# Shaping a nanobody against a DUF7878 domain-containing protein

The target was a DUF7878 domain-containing protein, and the sequence used may represent just one domain of it. The binding site was a mostly helical surface where exposed leucines sat beside polar and charged side chains.

Target sequence: MATMRLTYANLDSDNIGGTSQADYLVGLDADLTVSVGPALLYREPAFPIVELARSLFLWLNDANRGDFMFDSMSFEEVGAVALTRGSSGWLVGSVFSPDVISNPLDWAEVESGCREFLSQIELDLLSLGLDPGEVIHR

The binder was a nanobody (VHH), a single antibody domain with three variable loops called CDRs.

Starting sequence: EVQLVESGGGLVQPGGSLTLSCAASGFTFSSRVMAWYRQAPGKKRELVAFITRGGDAHYMDSVKGRFTISRDNAKNSVYLQMNSLRAEDTAVYYCAAIRLGQLDYSWGQGTLVTVSS

Here is the predicted structure of the unmutated complex.
Amino acid sequence: MATMRLTYANLDSDNIGGTSQADYLVGLDADLTVSVGPALLYREPAFPIVELARSLFLWLNDANRGDFMFDSMSFEEVGAVALTRGSSGWLVGSVFSPDVISNPLDWAEVESGCREFLSQIELDLLSLGLDPGEVIHR
Amino acid sequence: EVQLVESGGGLVQPGGSLTLSCAASGFTFSSRVMAWYRQAPGKKRELVAFITRGGDAHYMDSVKGRFTISRDNAKNSVYLQMNSLRAEDTAVYYCAAIRLGQLDYSWGQGTLVTVSS
């Protein structure tokens, strides 16, 4: 069965300008890949990966959550990563790749993909000596 | 109910050694990243060291080479061996269990380490 994956490579911490949450959100980037099973839906180099992680964390913990449309200081467009509820399940996509749309997923598949991505970001933040609770949770 | 109980804190002279222990219960210990944090008076709590579920240990620069974190999944315990202690190591030390992907921390009550002549 298809698995949603938010993966990344080449995490770059060289542009962190200070020690505030905002410094970490804007100063950490990586090459993002969004896929469902074998299908590549979106790829973006130098993506604000920690900002995405924080946005997903807050969305997952919002009891009244609706669609996820990544709203970032780094993009004029909302929805560089989009998780939207359709009639047949959740659709995964990007406003930057509008012709590439996933087959519908159930919530468990969406949540699992998000939680695995968050787990890796949290581990990378810890390895950099940062507290994920201070960077992502707030 | 998740419980983390630290022990082993105390008064020690500069250059001395101390071993902290943390006994865990109420959760699947082997599924968590375990960490030690510390908080000196008037300062924010800071990470000291963590150990992954697979046993890979990581240290902040301020303690690297002096402190060793280890875990014993059979005893549901994590340890911090502190060597070559300095006055700046004085703090309350907290054990934490982190559920990755949930960013869910469980904390102990802390154990005081004082490094003083």

Residues are numbered sequentially along each chain, not by an antibody scheme. All structures and binding outcomes here were computed, not measured. A script chose the mutations, and each variant was built on and compared with the best design so far, called the parent sequence.

## 1. Leu100Ile and Gly101Ala

In the binder's CDR3, Leu100 rested against target Ser119 and hydrogen-bonded to it through the backbone. Next door, the backbone of Gly101 bonded to target Arg115, Ser119 and Glu122. Changing the pair to isoleucine and alanine ranked worse, so the parent sequence was kept.

No reliable pose emerged. Either a branch near the backbone at 100 or an added methyl group at 101 could have disturbed these hydrogen bonds, but the two effects could not be separated.

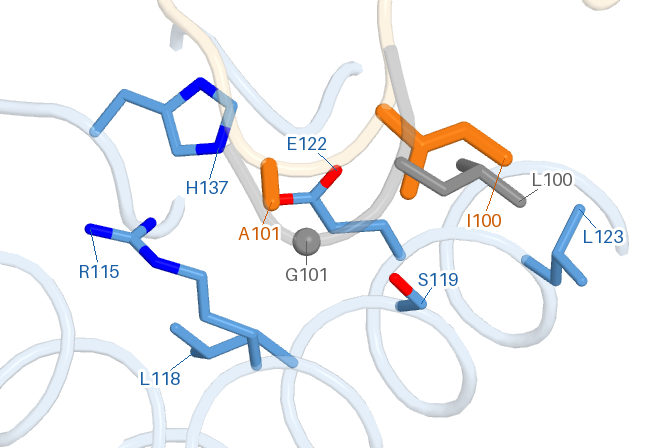
Leu100Ile and Gly101Ala near target Arg115, Ser119 and Glu122, with old side chains in gray, new ones in orange and target residues in blue. In every panel, a dashed line is a polar contact in that particular model; the discussion ignores those that don't recur across predictions.

## 2. Phe50Tyr

Binder Phe50, in CDR2, lay against target Leu123, Leu126 and Ser127, and tyrosine added a hydroxyl to its ring. The predicted effect was negative, and the mutation was dropped.

The variant could not be placed on the target with confidence, leaving no contacts to explain the loss.

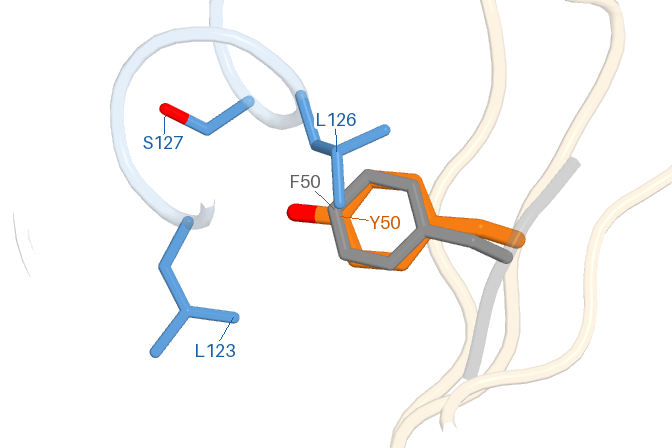
Phe50Tyr beside target Leu123, Leu126 and Ser127.

## 3. Phe50Glu

The same binder ring, with its contacts to target Leu123, Leu126 and Ser127, was exchanged for negatively charged glutamate. This variant ranked about level with the parent sequence, which stayed in place.

Its pose was also uncertain. A simple penalty for polarity would not explain why glutamate fared better than tyrosine, so the preference at this position remained unclear.

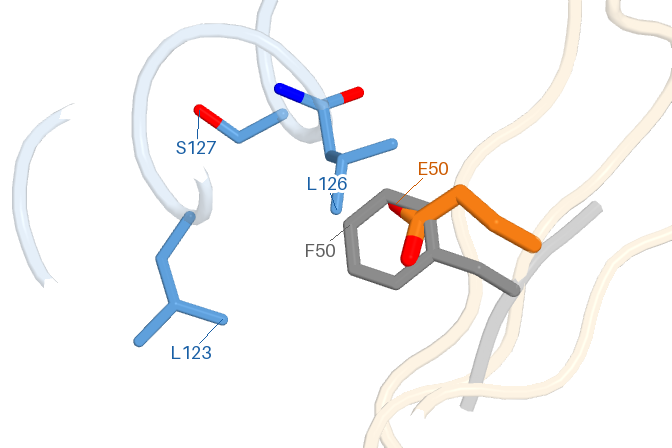
Phe50Glu beside target Leu123, Leu126 and Ser127.

## 4. Arg99His and Leu103Val

Two CDR3 residues changed together. Binder Arg99, which only grazed target Glu122, became histidine. Leu103, which sat among target Phe57, Glu122, Pro132, Ile136 and His137, became valine. The pair was predicted to boost binding, and both mutations were carried forward.

His99 still only brushed Glu122, and Val103 kept just the contact with Phe57. A shorter hydrophobic side chain may have let the loop settle more comfortably, or removing arginine's charge may have helped. Neither mutation was tested alone.

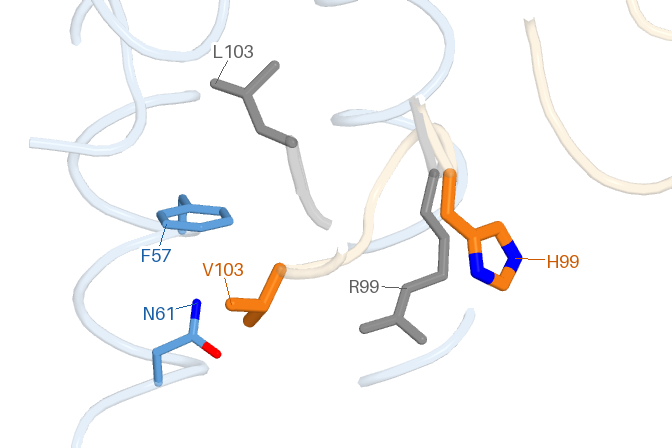
Leu103Val and Arg99His with target Phe57 and Asn61, the old binder laid onto the new pose.

## 5. Gln102Phe

In the new parent sequence, binder Gln102 in CDR3 leaned on target Arg115. With phenylalanine in its place, the variant ranked higher and became the parent sequence.

Phe102 also lay against Arg115. An aromatic face can pair favorably with arginine's flat, positively charged end, which may account for the gain. Nearby, binder Leu100 picked up contact with target Leu123, while Val103 reached target Ile136 and formed a backbone hydrogen bond to Glu122.

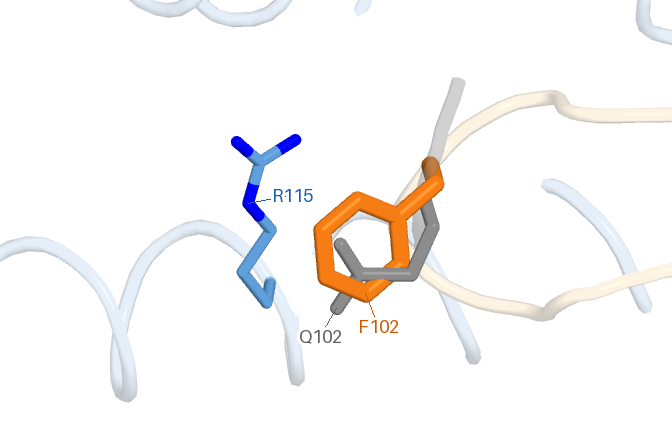
Gln102Phe next to target Arg115.

## 6. Gly101Trp

Binder Gly101, whose backbone bonded to target Arg115, Ser119 and Glu122, was replaced by tryptophan. The variant ranked far lower, and glycine stayed.

There was no dependable pose to inspect. Glycine lets a backbone approach a surface closely and adopt angles that other residues find costly, and tryptophan probably interfered with one or both.

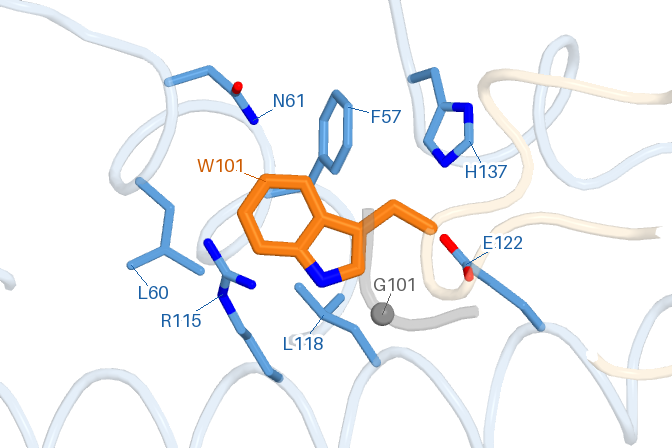
Gly101Trp among target residues including Phe57, Arg115, Leu118 and Glu122.

## 7. Gly101Tyr

Tyrosine was tried at the same binder position, where glycine's backbone met target Arg115, Ser119 and Glu122. It was far inferior by the score and was discarded.

The binding geometry again went unresolved. A smaller ring with a hydroxyl apparently could not stand in for glycine's close fit either.

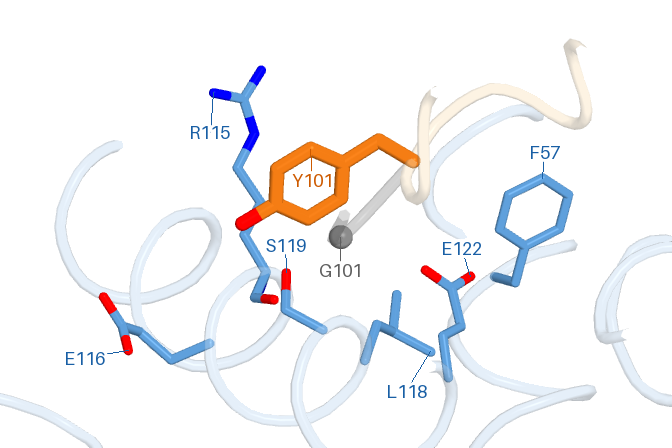
Gly101Tyr with target residues including Arg115, Ser119 and Glu122.

## 8. Val103Arg

Binder Val103 now touched target Phe57, Glu122, Pro132 and Ile136, and its backbone bonded to Glu122. Substituting arginine was predicted to diminish binding, so valine was retained.

Arg103 held on to Phe57 alone, and binder Gly101 lost its hydrogen bond to target Ser119. Although Glu122 offered an opposite charge, no salt bridge appeared. A long, charged side chain seemed poorly suited to this largely hydrophobic patch.

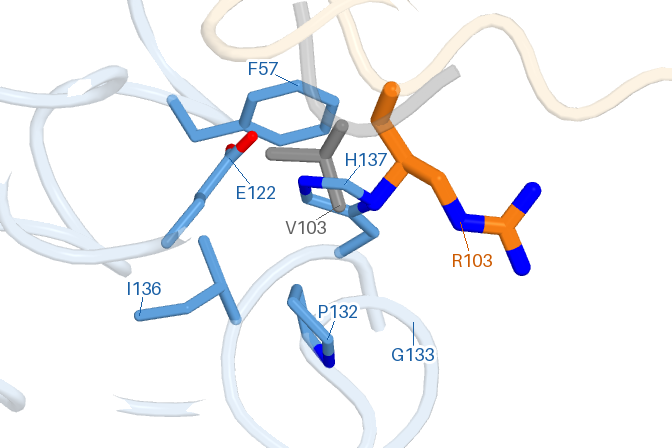
Val103Arg with target residues including Phe57, Glu122, Pro132 and Ile136.

## 9. Tyr105Asn

Binder Tyr105, further along CDR3, had hydrogen-bonded to target Asp131 in the starting design but now rested on Pro132. The asparagine variant ranked lower and was set aside.

Asn105 made no lasting contact with the target. Binder Gly101 also lost its bond to target Ser119, and Val103 lost both its hydrogen bond and its packing with target Glu122. These losses suggested that position 105 influenced how the rest of the loop sat.

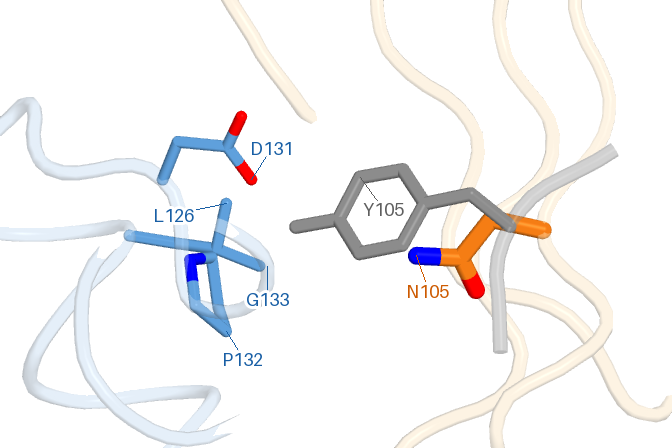
Tyr105Asn near target Leu126, Asp131, Pro132 and Gly133.

## 10. Gly101Asn

Asparagine, which can adopt some of glycine's unusual backbone angles, replaced binder Gly101 at its contact with target Arg115, Ser119 and Glu122. The predicted effect was strongly negative, and the parent sequence stood.

Asn101 itself looked well connected. It kept backbone bonds to Arg115 and Glu122, bonded to Ser119 and the backbone of Arg115, and pressed against Arg115 and Leu118. However, binder Val103 lost its hydrogen bond to target Glu122 and its packing against Glu122 and Pro132. Making room for a side chain at 101 probably shifted the loop, at a cost the new contacts did not repay.

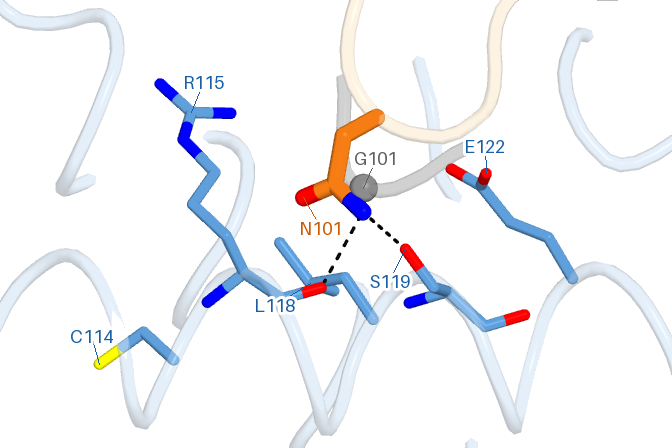
Gly101Asn with target residues including Arg115, Leu118, Ser119 and Glu122.

## 11. Phe102Glu and Val103Lys

Binder Phe102, which lay on target Arg115, became glutamate. Val103, which touched target Phe57, Glu122, Pro132 and Ile136, became lysine. Together they ranked much worse, and neither was kept.

Glu102 scarcely reached Arg115 despite their opposite charges, and Lys103 only skimmed Phe57. Binder Leu47, in the framework, lost contact with target Leu126, and Gly101 lost its bond to target Ser119. Meanwhile, binder Tyr37 gained packing and a hydrogen bond with target Asp131, and binder Tyr105 met target His137. The nanobody seemed to have shifted once two nonpolar contacts became charged, though each mutation's share was unknown.

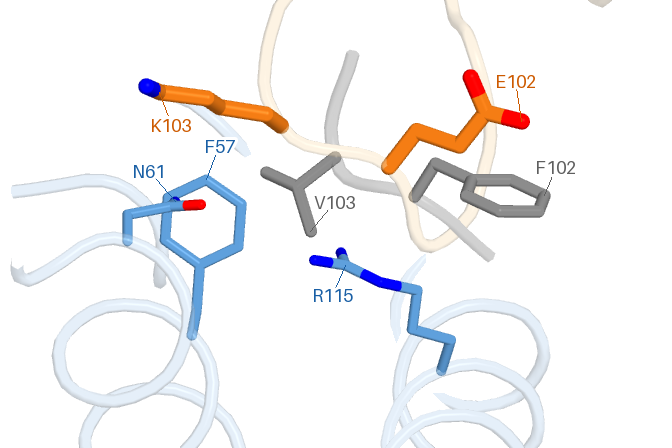
Val103Lys and Phe102Glu with target Phe57, Asn61 and Arg115, the old binder laid onto the new pose.

## 12. Tyr105Glu

Glutamate took the place of binder Tyr105, the ring resting on target Pro132. This was predicted to diminish binding sharply, leaving the parent sequence unchanged.

No trustworthy pose was found. Repulsion from nearby target Asp131 was one plausible cause.

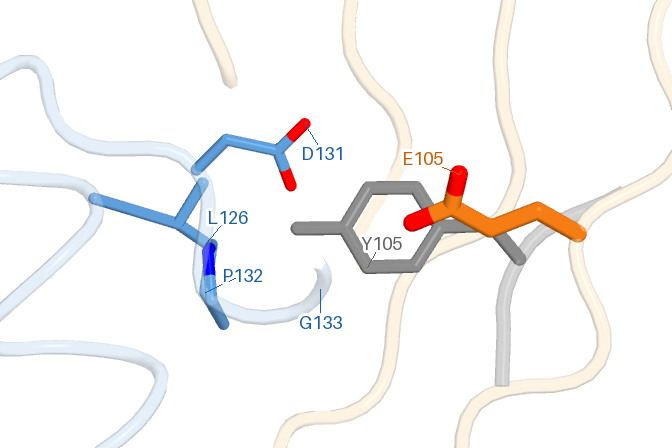
Tyr105Glu laid onto the earlier design's pose, near target Leu126, Asp131, Pro132 and Gly133.

## 13. Tyr105Thr

Binder Tyr105, still against target Pro132, was next changed to threonine. The variant was superior by the score and became the parent sequence.

Thr105 made only glancing contact with target Asp131. Binder Leu47 gained contact with target Gly129, while Val103 let go of target Pro132. These contacts did not clearly explain the gain. Threonine favors extended backbones, so it may have supported the base of CDR3 better than tyrosine, asparagine or glutamate.

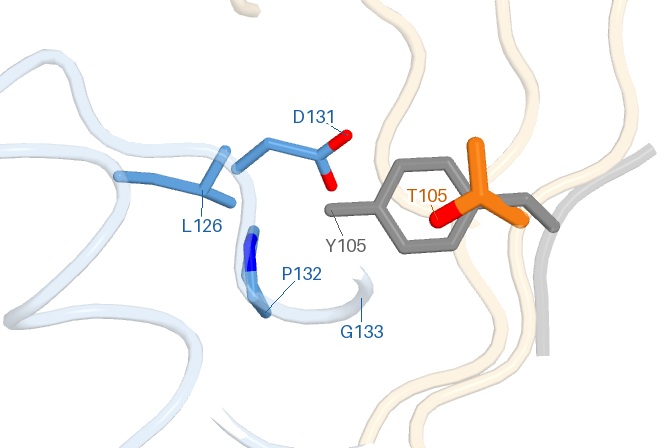
Tyr105Thr near target Leu126, Asp131, Pro132 and Gly133.

## 14. Gly101Arg

Binder Gly101 still bonded through its backbone to target Arg115, Ser119 and Glu122 when it was mutated to arginine. The result ranked far below the parent sequence and was not carried forward.

Its placement was uncertain. Repulsion from Arg115 was possible, but uncharged replacements had also fared badly, pointing to limited room or backbone geometry as the shared problem.

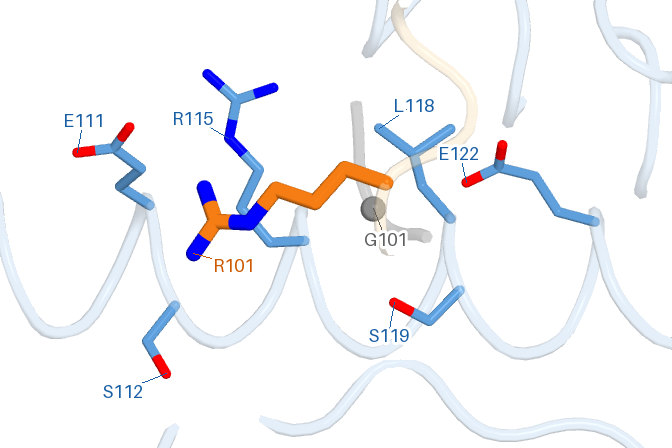
Gly101Arg laid onto the earlier design's pose, with target residues including Arg115, Ser119 and Glu122.

## 15. Ile98Asp

Binder Ile98, early in CDR3, sat against target Leu126 and was swapped for aspartate. The predicted effect was large and negative, so isoleucine remained.

The variant yielded no convincing pose. Aspartate probably removed a hydrophobic contact and put a charge where it would be costly to shield from water.

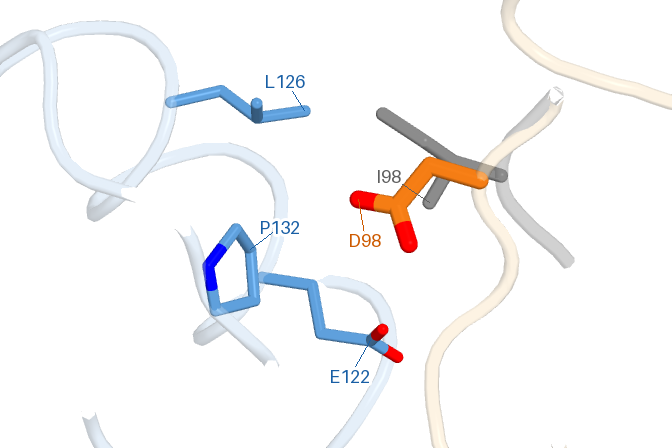
Ile98Asp laid onto the earlier design's pose, near target Glu122, Leu126 and Pro132.

## The final design

Variant 13 was the best overall, carrying Arg99His, Gln102Phe, Leu103Val and Tyr105Thr. It ranked far better than the starting design, and its interface was predicted with confidence.

Final sequence: EVQLVESGGGLVQPGGSLTLSCAASGFTFSSRVMAWYRQAPGKKRELVAFITRGGDAHYMDSVKGRFTISRDNAKNSVYLQMNSLRAEDTAVYYCAAIHLGFVDTSWGQGTLVTVSS

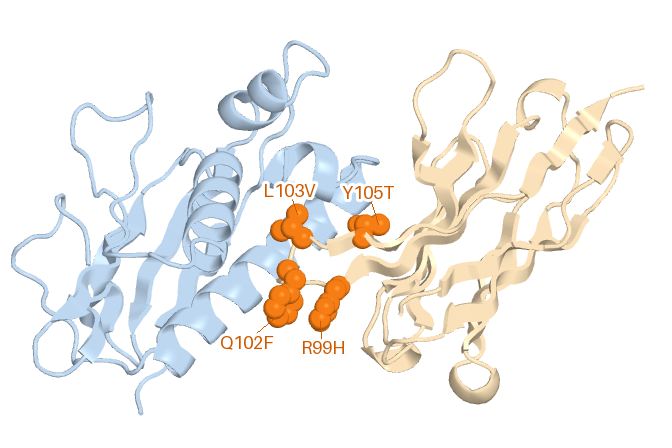
The whole final complex, with the target in pale blue, the binder in pale orange and side chains that differ from the start as orange spheres.

## What this target wants from a binder

The predictions favored a CDR3 whose backbone lay close against target Arg115, Ser119 and Glu122. The clearest preference was for glycine at binder position 101, where aromatic, polar and charged replacements all ranked far worse.

Around that glycine, they favored nonpolar side chains: leucine at 100 against target Ser119, Glu122 and Leu123, an aromatic ring at 102 against Arg115, and compact valine at 103 against Phe57, Glu122 and Ile136. Valine's advantage over leucine was seen only together with His99.

A second patch centered on target Leu126, which was covered by binder Leu47, Phe50 and Ile98, while Leu47 and Met60 met target Gly129. Phenylalanine ranked above tyrosine at 50, although glutamate's tie left that position's needs open. At 105, threonine was preferred despite hardly touching the target.

The predictions argued against any side chain at 101, aspartate at 98, asparagine or glutamate at 105, arginine at 103, and a charged pair at 102 and 103. They favored preserving the fit of the whole loop over adding contacts at one residue or simply matching a nearby charge.